# Reshaping an antibody interface on a Ruminococcus DUF2577 protein

The target was a DUF2577 family protein from Ruminococcus, possibly a single domain of it. The binder, an antibody Fv, met a site of strands and loops where hydrophobic side chains lay beside serines, glutamines and lysines.

Target sequence: MSDASSIKALFQSLIPSQLSIITARVTSASPLKCVSCNNEKLQISSGSLIVPNHLKKHTETVNFFIDNKNYKDVKMTIDSSLKVNDIVLLLYLEQKSKFLVIGKGG

Starting Fv: VH: EVQLQESGPSLVKPSQTLSLTCSVTGDSVTSDDWSWIRKFPGNKLEYMGYIDDDGDTEYHPSLKSRISITRDTSKNQYYLQLNSVTTEDTATYYCASNTGDVWGAGTTVTVSS VL: DIVLTQSPATLSVTPGDSVSLSCRASQSILNILHWYQQKSHESPRLLIKYANKLESGIPSRFSGSGSGTDFTLSINSVETEDFGMYFCQQGFNQPLTFGGGTKLEIK

Structure prediction before any mutation:
Amino acid sequence: MSDASSIKALFQSLIPSQLSIITARVTSASPLKCVSCNNEKLQISSGSLIVPNHLKKHTETVNFFIDNKNYKDVKMTIDSSLKVNDIVLLLYLEQKSKFLVIGKGG
Amino acid sequence: EVQLQESGPSLVKPSQTLSLTCSVTGDSVTSDDWSWIRKFPGNKLEYMGYIDDDGDTEYHPSLKSRISITRDTSKNQYYLQLNSVTTEDTATYYCASNTGDVWGAGTTVTVSS
Amino acid sequence: DIVLTQSPATLSVTPGDSVSLSCRASQSILNILHWYQQKSHESPRLLIKYANKLESGIPSRFSGSGSGTDFTLSINSVETEDFGMYFCQQGFNQPLTFGGGTKLEIK
């Protein structure tokens, strides 16, 4: 793995050969639960899901310019939280025996 | 070569706290995820939980109110603490890498008055 | 919790026999099913990961198959060192769970 981006290459090497990424539908938002889009009997419990911070309600510090006024270091609340029926992409993390939510589908 | 070794008491009285140590050699305790597994009389295995490379933990829900897994990076060890034990906690306790490819030899703990 | 049911509970065989051990999951776990061997007075040893991936150093007489809910560990021509307990374990959902085990014993 000498020339690969080391963090990305490491994650890819940890995926089982038969499970790269799976597509799932959110069935409950709190607690978070999913089912595979390909098999509704394949249920993934909240303890097995890792949600990155950007897919939770969080704050960002931003700068913007409105009406000829400069606003700096403004805290903005972003709510990209997962909702029931959202489609998510899941990556299995071998060392943790958990699925990482890597993004929303649509 | 990674090696794991459990240490701790072989006898603990009911209502006391069971404390076990896993010594890790050949790898840093911060470079992997490490688990505790126990085997009851009758050959039933239970996955108790793990501590990850960031120090975050995951516990079996039935144990969550009384289990603690911690680590000491300077000693290259991680620990199991199980509070308020009963005779039902009598088992052989193993430390293992969370991927299951390295196990300690196990230590038998009896909970008895 | 995902229940893993292993059968038979005990399997008595003569060295040289070929055997199959069953593990059935209470829901689909894809291929995230691992097999361990535990001999008397030893710690568990990982044999197979992800249903069919033989671990390094494990003899080729061991093989695994299955996906979804039904999994099989096969031992082609059992040797005397193979007697002991065999456990399946799922890594699909927390809490991680083990099967009840199959004891492989002589005769």
């Amino acid at each position: 793995m000498s020339d690969a981006s080391s963090i990305k290459a490491l994650f890819q090497s940890l995926i089982p050969s038969q499970l790269s990424i799976i597509t799932a539908r959110v069935t409950s938002a709190s607690p978070l639960k999913c089912v595979s889009c390909n098999n509704e009997k394949l249920q993934i419990s909240s303890g097995s899901l890792i949600v990155p911070n950007h897919l939770k309600k969080h704050t960002e510090t931003v700068n913007f310019f409105i009406d000829n006024k400069n606003y700096k270091d403004v805290k903005m609340t972003i709510d990209s939280s997962l909702k029931v029926n959202d489609i998510v992409l899941l990556l299995y993390l071998e060392q943790k025996s958990k699925f990482l939510v890597i993004g929303k589908g649509g | 070569e990674v090696q794991l070794q459990e240490s701790g008491p072989s006898l603990v009285k009911p209502s006391q706290t069971l404390s076990l140590t896993c010594s890790v050699t050949g790898d840093s305790v911060t470079s992997d995820d490490w688990s505790w597994i126990r085997k009851f009389p009758g050959n039933k295995l239970e996955y108790m939980g793990y501590i990850d490379d960031d120090g975050d933990t995951e516990y079996h829900p039935s144990l969550k109110s009384r289990i603690s897994i911690t680590r000491d990076t300077s000693k290259n060890q991680y620990y199991l603490q199980l509070n308020s034990v009963t005779t039902e906690d009598t088992a052989t306790y193993y430390c293992a890498s969370n991927t299951g490819d390295v196990w300690g030899a196990g230590t038998t703990v009896t909970v008895s008055s | 919790d995902i229940v893993l049911t292993q059968s038979p509970a005990t399997l008595s065989v003569t060295p040289g026999d070929s055997v199959s051990l069953s593990c059935r999951a209470s829901q689909s776990i894809l291929n995230i099913l691992h097999w361990y061997q535990q001999k008397s007075h030893e710690s568990p040893r990982l044999l197979i990961k992800y249903a069919n991936k033989l671990e390094s150093g494990i003899p080729s007489r061991f093989s695994g198959s299955g996906s979804g809910t039904d999994f099989t560990l096969s031992i082609n021509s059992v040797e005397t060192e193979d007697f002991g307990m065999y456990f399946c374990q799922q890594g699909f959902n927390q809490p991680l769970t083990f099967g009840g085990g199959t004891k492989l014993e002589i005769k």

Residues are numbered sequentially along each chain, not by an antibody scheme. Binder residues are marked VH or VL, and the parent is the best design at that point. All structures and outcomes here were computed, and none was checked by experiment.

## The lysine pair and the hydrophobic patch

Round 1 combined VH Y50R with VL Y50N. The VH tyrosine had hydrogen-bonded to the backbone of target K96, while the VL tyrosine lay against target P16, Y92 and E94. Modelling suggested essentially unchanged binding. The arginine kept the backbone bond and leaned on K96, but brought positive charge near target K98. The asparagine traded packing for a hydrogen bond to E94. Gains and losses may have cancelled.

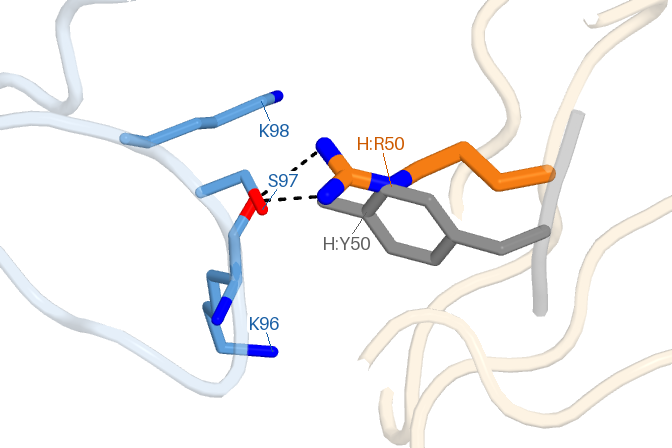
VH Y50R beside target K96, S97 and K98, with the old side chain gray, the new one orange and target residues blue. Only one of the repeated predictions is pictured each time, with dashes for its possible hydrogen bonds; some don't hold up in repeat predictions, and the text doesn't count them.

Round 2 made VL F92Y/N93S. The phenylalanine had rested on target L42, I44 and F99, and the asparagine had hydrogen-bonded to target S48 and the backbone of Q43 and S45. The prediction flagged a large affinity loss. No reliable pose emerged, and either replacement could have been responsible.

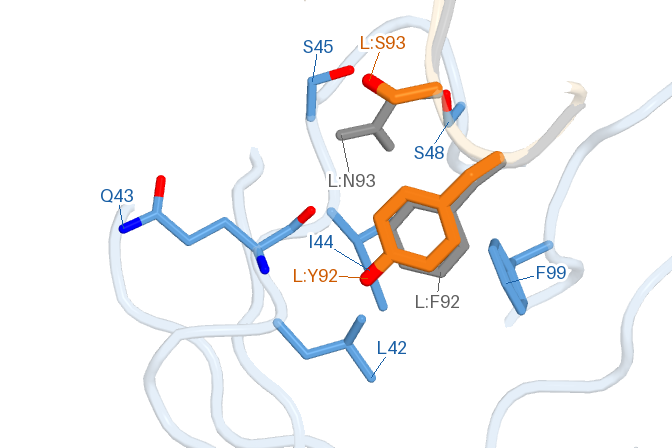
VL F92Y/N93S overlaid on the parent's pose, near target L42, I44, S45, S48 and F99.

Round 3 tested VL F92Y alone at that hydrophobic patch. Interaction was predicted to be strongly disfavoured, again without a trustworthy pose. The added hydroxyl was therefore enough, perhaps because it was poorly accommodated among nonpolar side chains.

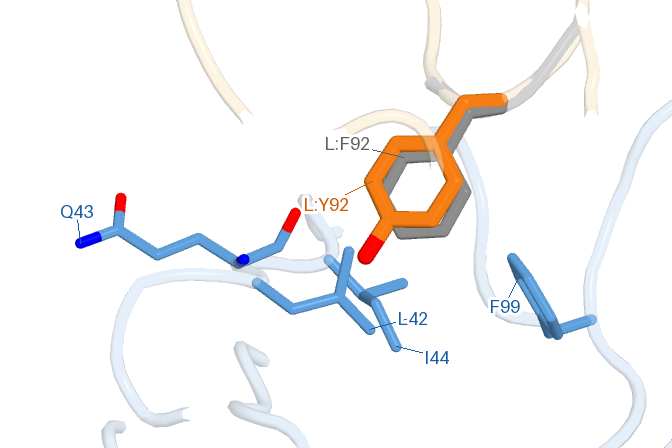
VL F92Y overlaid on the parent's pose, near target L42, Q43, I44 and F99.

Round 4 paired VL F92Y with VL L96H, replacing a leucine that touched target S97. Modelling suggested poorer binding. The setback was smaller than with F92Y alone, but the uncertain pose left the histidine's role unclear.

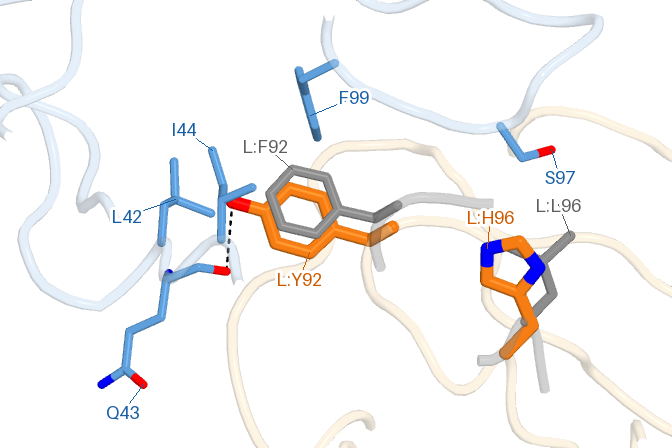
VL F92Y/L96H with target L42, Q43, I44, S97 and F99.

Round 5, VH Y50F, removed the hydroxyl from the tyrosine bonded to the target K96 backbone. It was flagged as a possible affinity loss, and the complex could not be placed reliably. Since arginine had kept that bond, a hydrogen-bond donor probably mattered here.

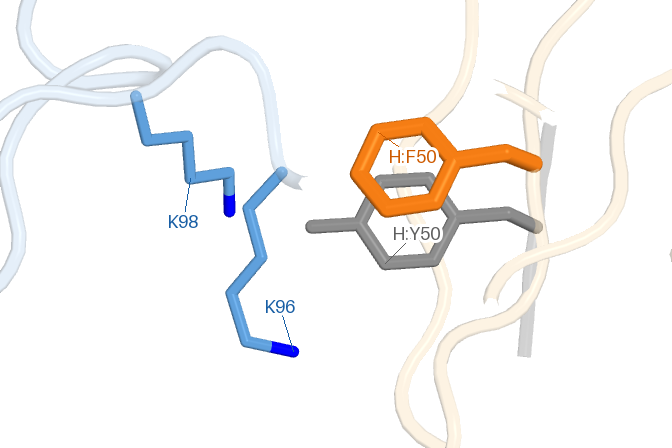
VH Y50F with target K96 and K98.

Round 6 made VL Q94Y. The glutamine had lain against target G47 and K98 and hydrogen-bonded to the S97 backbone, while its own backbone bonded to target S48. The variant was predicted to favour interaction and became the parent. The tyrosine kept the S48 bond and spread across G47, S48, S97 and K98. It also bonded to the K96 backbone, which VH Y50 released. A broad ring with a polar tip apparently suited this space between two target segments.

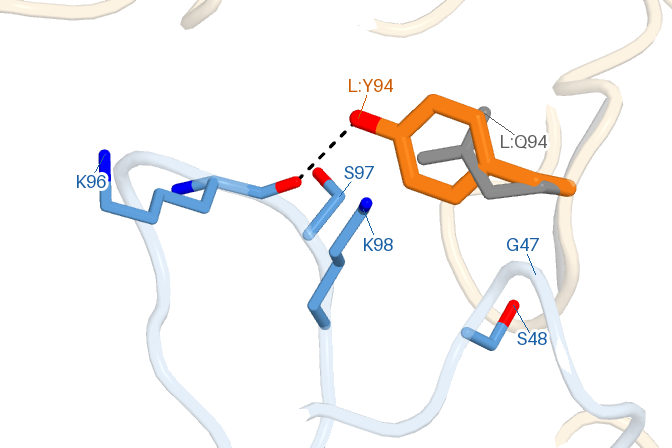
VL Q94Y among target G47, S48, K96, S97 and K98.

## CDR-L1 and the surrounding contacts

Round 7 joined VH D32Q to VL N31M/I32H. The aspartate had hydrogen-bonded to target Q95, the asparagine had grazed target Q18, and the isoleucine had sat against target Y92. Modelling suggested much poorer binding. With three replacements and no dependable structure, the cause remained open.

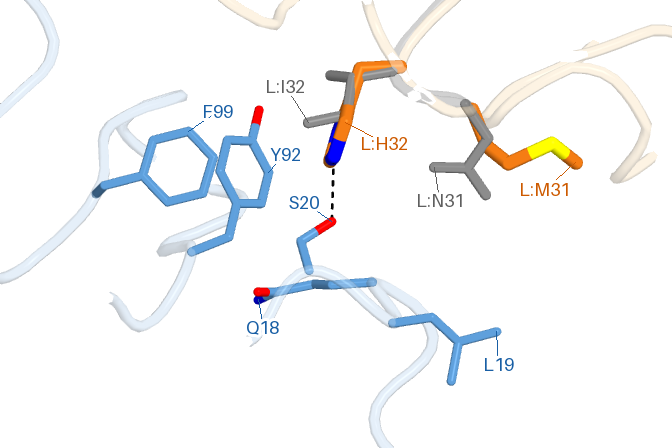
VL N31M/I32H with target Q18, L19, S20, Y92 and F99.

Round 8 combined VH Y50D/D52Y with VL I32V. VH Y50 had by then settled against target K98, VH D52 formed a salt bridge with target K96, and VL I32 touched target Y92. A large affinity loss was predicted, with no credible pose. Removing the salt bridge and shrinking two packing residues could each have contributed.

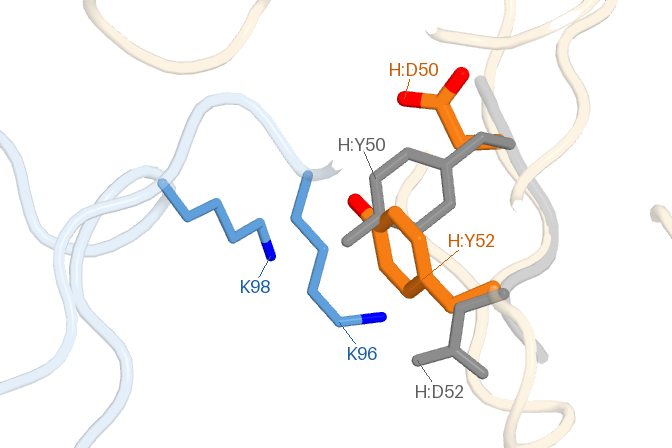
VH Y50D/D52Y overlaid on the parent's pose, beside target K96 and K98.

Round 9 made VL N31Y, where the asparagine only brushed target Q18. Interaction was expected to be strongly disfavoured, and the pose was unresolved. That faint contact did not explain the result, although a bulky ring may have crowded the loop.

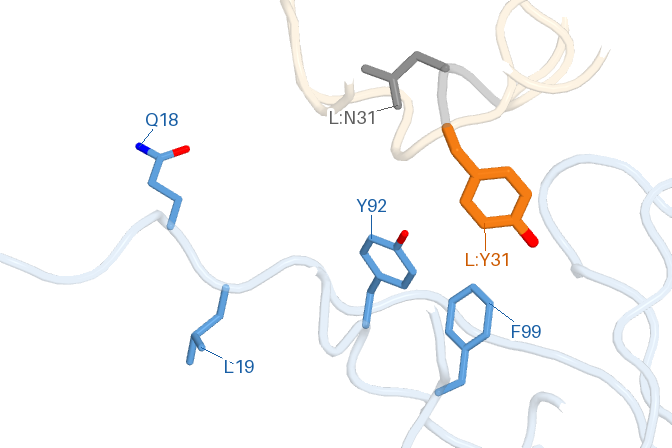
VL N31Y near target Q18, L19, Y92 and F99.

Round 10 made VL L30I/I32P/N93D. These residues had touched target L42, target Y92 and the target Q43/S45/S48 stretch, respectively. Modelling suggested about the same binding, so the parent stayed. The isoleucine kept L42, and both it and the proline reached target L19. The aspartate lay against I44 and S45 and hydrogen-bonded to S45 and S48. These contacts may have offset the lost packing on Y92.

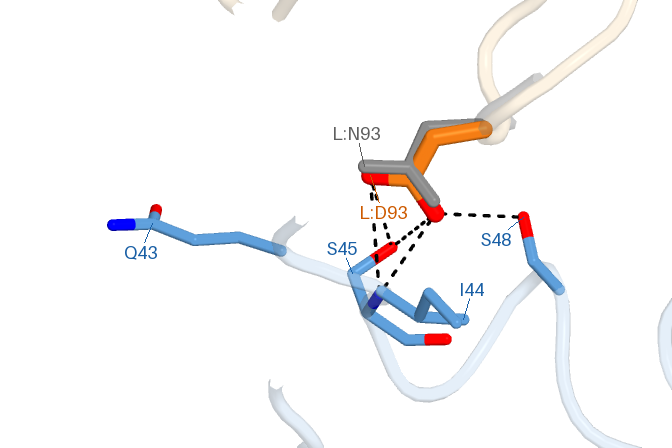
VL N93D beside target Q43, I44, S45 and S48.

Round 11, VL I32A, trimmed the side chain resting on target Y92. The prediction flagged a large affinity loss and offered no reliable pose. Alanine probably supplied too little nonpolar surface, whereas proline, in its different context, had found L19.

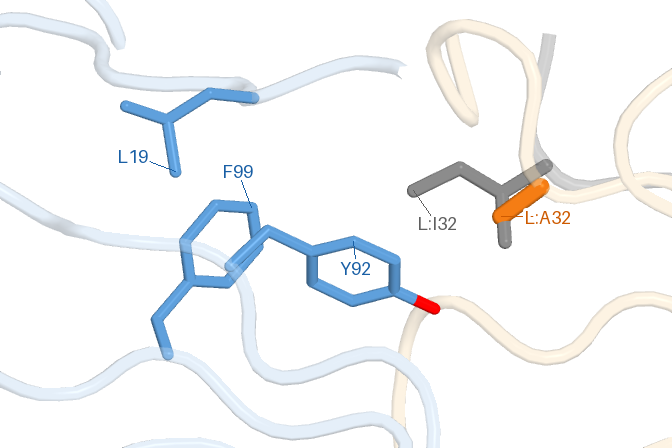
VL I32A near target L19, Y92 and F99.

Round 12 made VL L30M/G91R. The leucine had touched target L42, and the glycine's backbone had hydrogen-bonded to target Y92. Interaction was predicted to be favoured, and both replacements were carried forward. Methionine reached target I22 as well as L42. Arginine retained the backbone bond and added packing and a hydrogen bond to target S97. Both plausibly filled unused space, though their contributions were not separated.

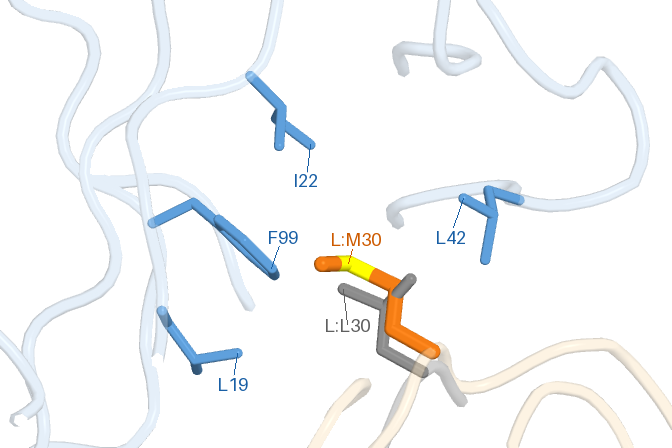
VL L30M with target L19, I22, L42 and F99.

## The glutamine and serine loops

Round 13, VH N98I, replaced an asparagine hydrogen-bonded to the backbone of target Q95. Modelling suggested poorer binding. The isoleucine scarcely reached Q95, and packing of VH Y50 on target K98 and VL R91 on target S97 disappeared. The amide had probably helped to position this target loop.

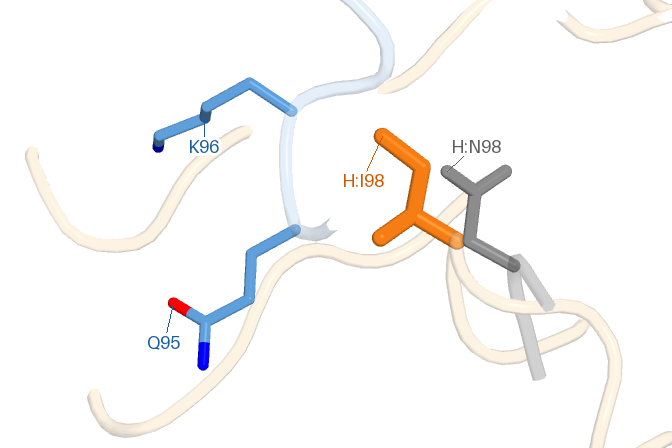
VH N98I beside target Q95 and K96.

Round 14 combined VH E58K/N98S with VL N93F. The glutamate had formed a salt bridge with target K98, while the VH and VL asparagines had bonded to target Q95 and the target Q43/S45/S48 stretch, respectively. A large affinity loss was predicted, without a settled pose. Repulsion between lysines was a plausible cause, but so were missing hydrogen bonds.

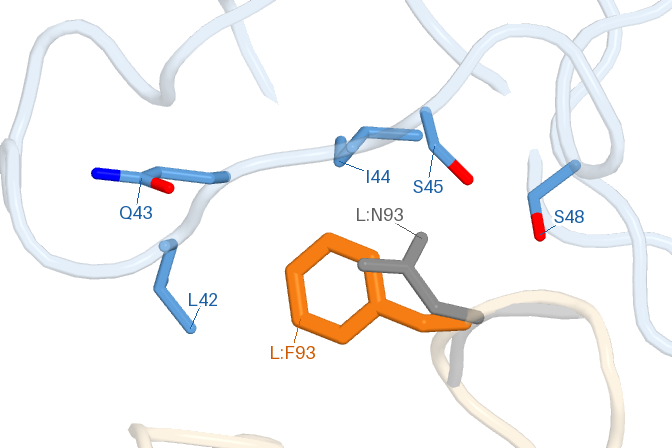
VL N93F overlaid on the parent's pose, near target L42, Q43, I44, S45 and S48.

Round 15, VL N93A, removed the amide bonded to target Q43, S45 and S48. Interaction was expected to be largely unaffected, and the parent was retained. Alanine only skimmed S48 and several other contacts lapsed, although VL F92 gained packing on Q43. The asparagine's bonds apparently contributed little overall, perhaps because water could replace them.

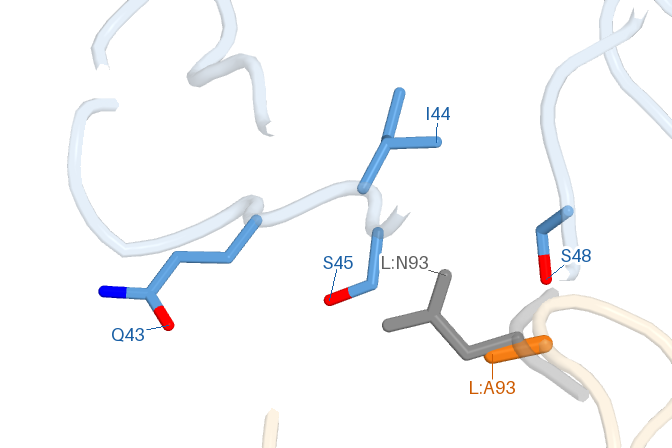
VL N93A with target Q43, I44, S45 and S48.

Round 16 joined VH D32N to VL F92L/N93D. The old residues had contacted target Q95, the hydrophobic patch and the Q43/S45/S48 stretch, respectively. Modelling suggested better binding, making this the parent. VH N32 kept the Q95 bond, and VL L92 kept L42 and F99. VL D93 took over packing on target I44 and hydrogen-bonded to the S45 backbone and both serine side chains. VL Q27 gained packing on Q43, and VL S28 formed a backbone bond with target K41. The smaller leucine may have let the light chain settle closer, but no replacement could take sole credit.

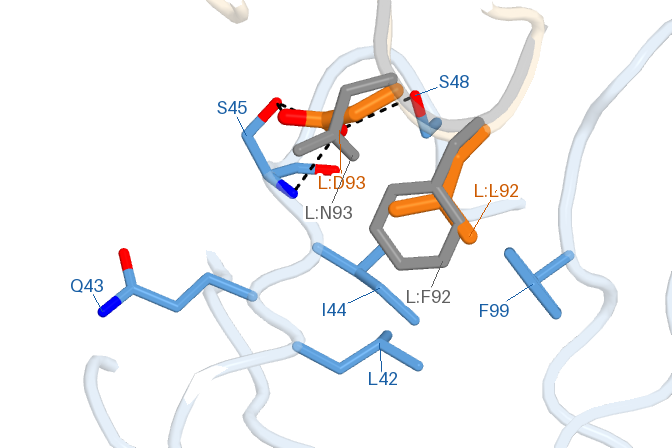
VL F92L/N93D with target L42, Q43, I44, S45, S48 and F99.

Round 17 combined VH Y50W/D53E with VL Y94N. The VH tyrosine had packed against and bonded to target K98, the aspartate had grazed target K96, and the VL tyrosine had spanned target G47, S48, S97 and K98. The prediction flagged a large affinity loss. Tryptophan kept the packing without the bond, and glutamate remained peripheral. Asparagine bonded to G47 and S48 but no longer reached K96 through K98. VH N32 also lost target Q95. Losing the ring that bridged both segments was one likely contributor.

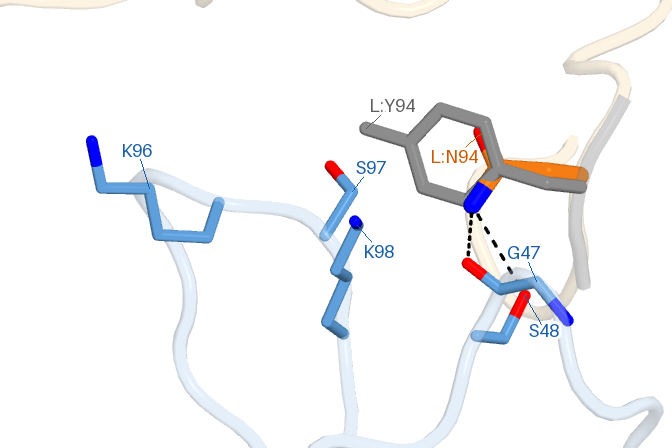
VL Y94N among target G47, S48, K96, S97 and K98.

Round 18 made VL Y50F/D93K. The tyrosine had lain against target Q18, Y92 and E94, and the aspartate had engaged target I44, S45 and S48. Interaction was predicted to be disfavoured. Phenylalanine preserved the packing, but lysine hardly met the serines and VH Y50 lost target K98. A new salt bridge from VL K49 to E94 did not compensate. The lost contacts pointed toward D93K, though it was not tested alone.

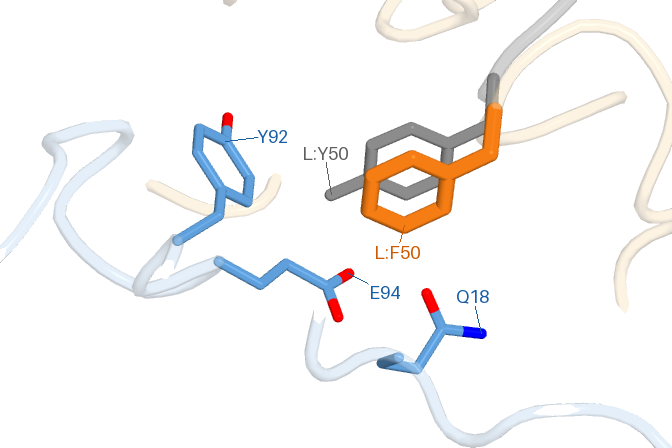
VL Y50F with target Q18, Y92 and E94.

## What the target asked of a binder

The best design came from round 16 and carried VH D32N and VL L30M/G91R/F92L/N93D/Q94Y. It was predicted to bind far better than the start, with moderate confidence in the modelled interface.

Final Fv: VH: EVQLQESGPSLVKPSQTLSLTCSVTGDSVTSNDWSWIRKFPGNKLEYMGYIDDDGDTEYHPSLKSRISITRDTSKNQYYLQLNSVTTEDTATYYCASNTGDVWGAGTTVTVSS VL: DIVLTQSPATLSVTPGDSVSLSCRASQSIMNILHWYQQKSHESPRLLIKYANKLESGIPSRFSGSGSGTDFTLSINSVETEDFGMYFCQQRLDYPLTFGGGTKLEIK

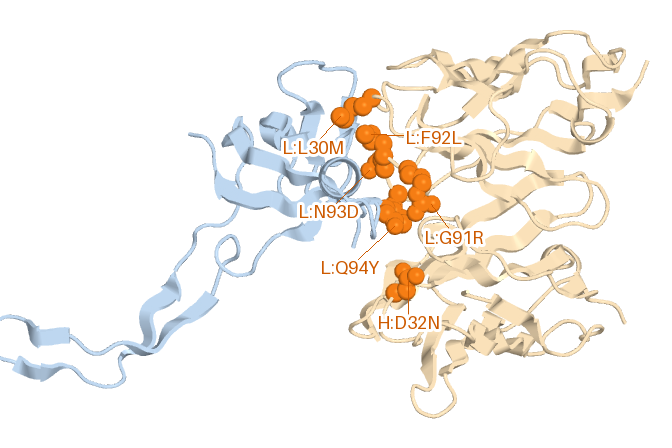
The final complex, with the target pale blue, the binder pale orange and changed side chains as orange spheres.

The predictions favoured nonpolar cover for target I22, L42, F99 and Y92, supplied by methionine at VL 30, leucine at VL 92 and isoleucine at VL 32. Tyrosine at VL 94 gave the clearest single gain, bridging the target's serine and lysine segments. Arginine at VL 91 and aspartate at VL 93 suited target serines within successful combinations, although VL 93 had also tolerated alanine.

On the heavy chain, the models favoured keeping acidic VH D33, D52 and E58 opposite target K96 and K98, a hydrogen-bonding tyrosine at VH 50, and asparagine at VH 98 for the target Q95 backbone. The clearest choices to avoid were tyrosine at VL 31 or VL 92, alanine at VL 32, and purely nonpolar replacements at VH 50 or VH 98.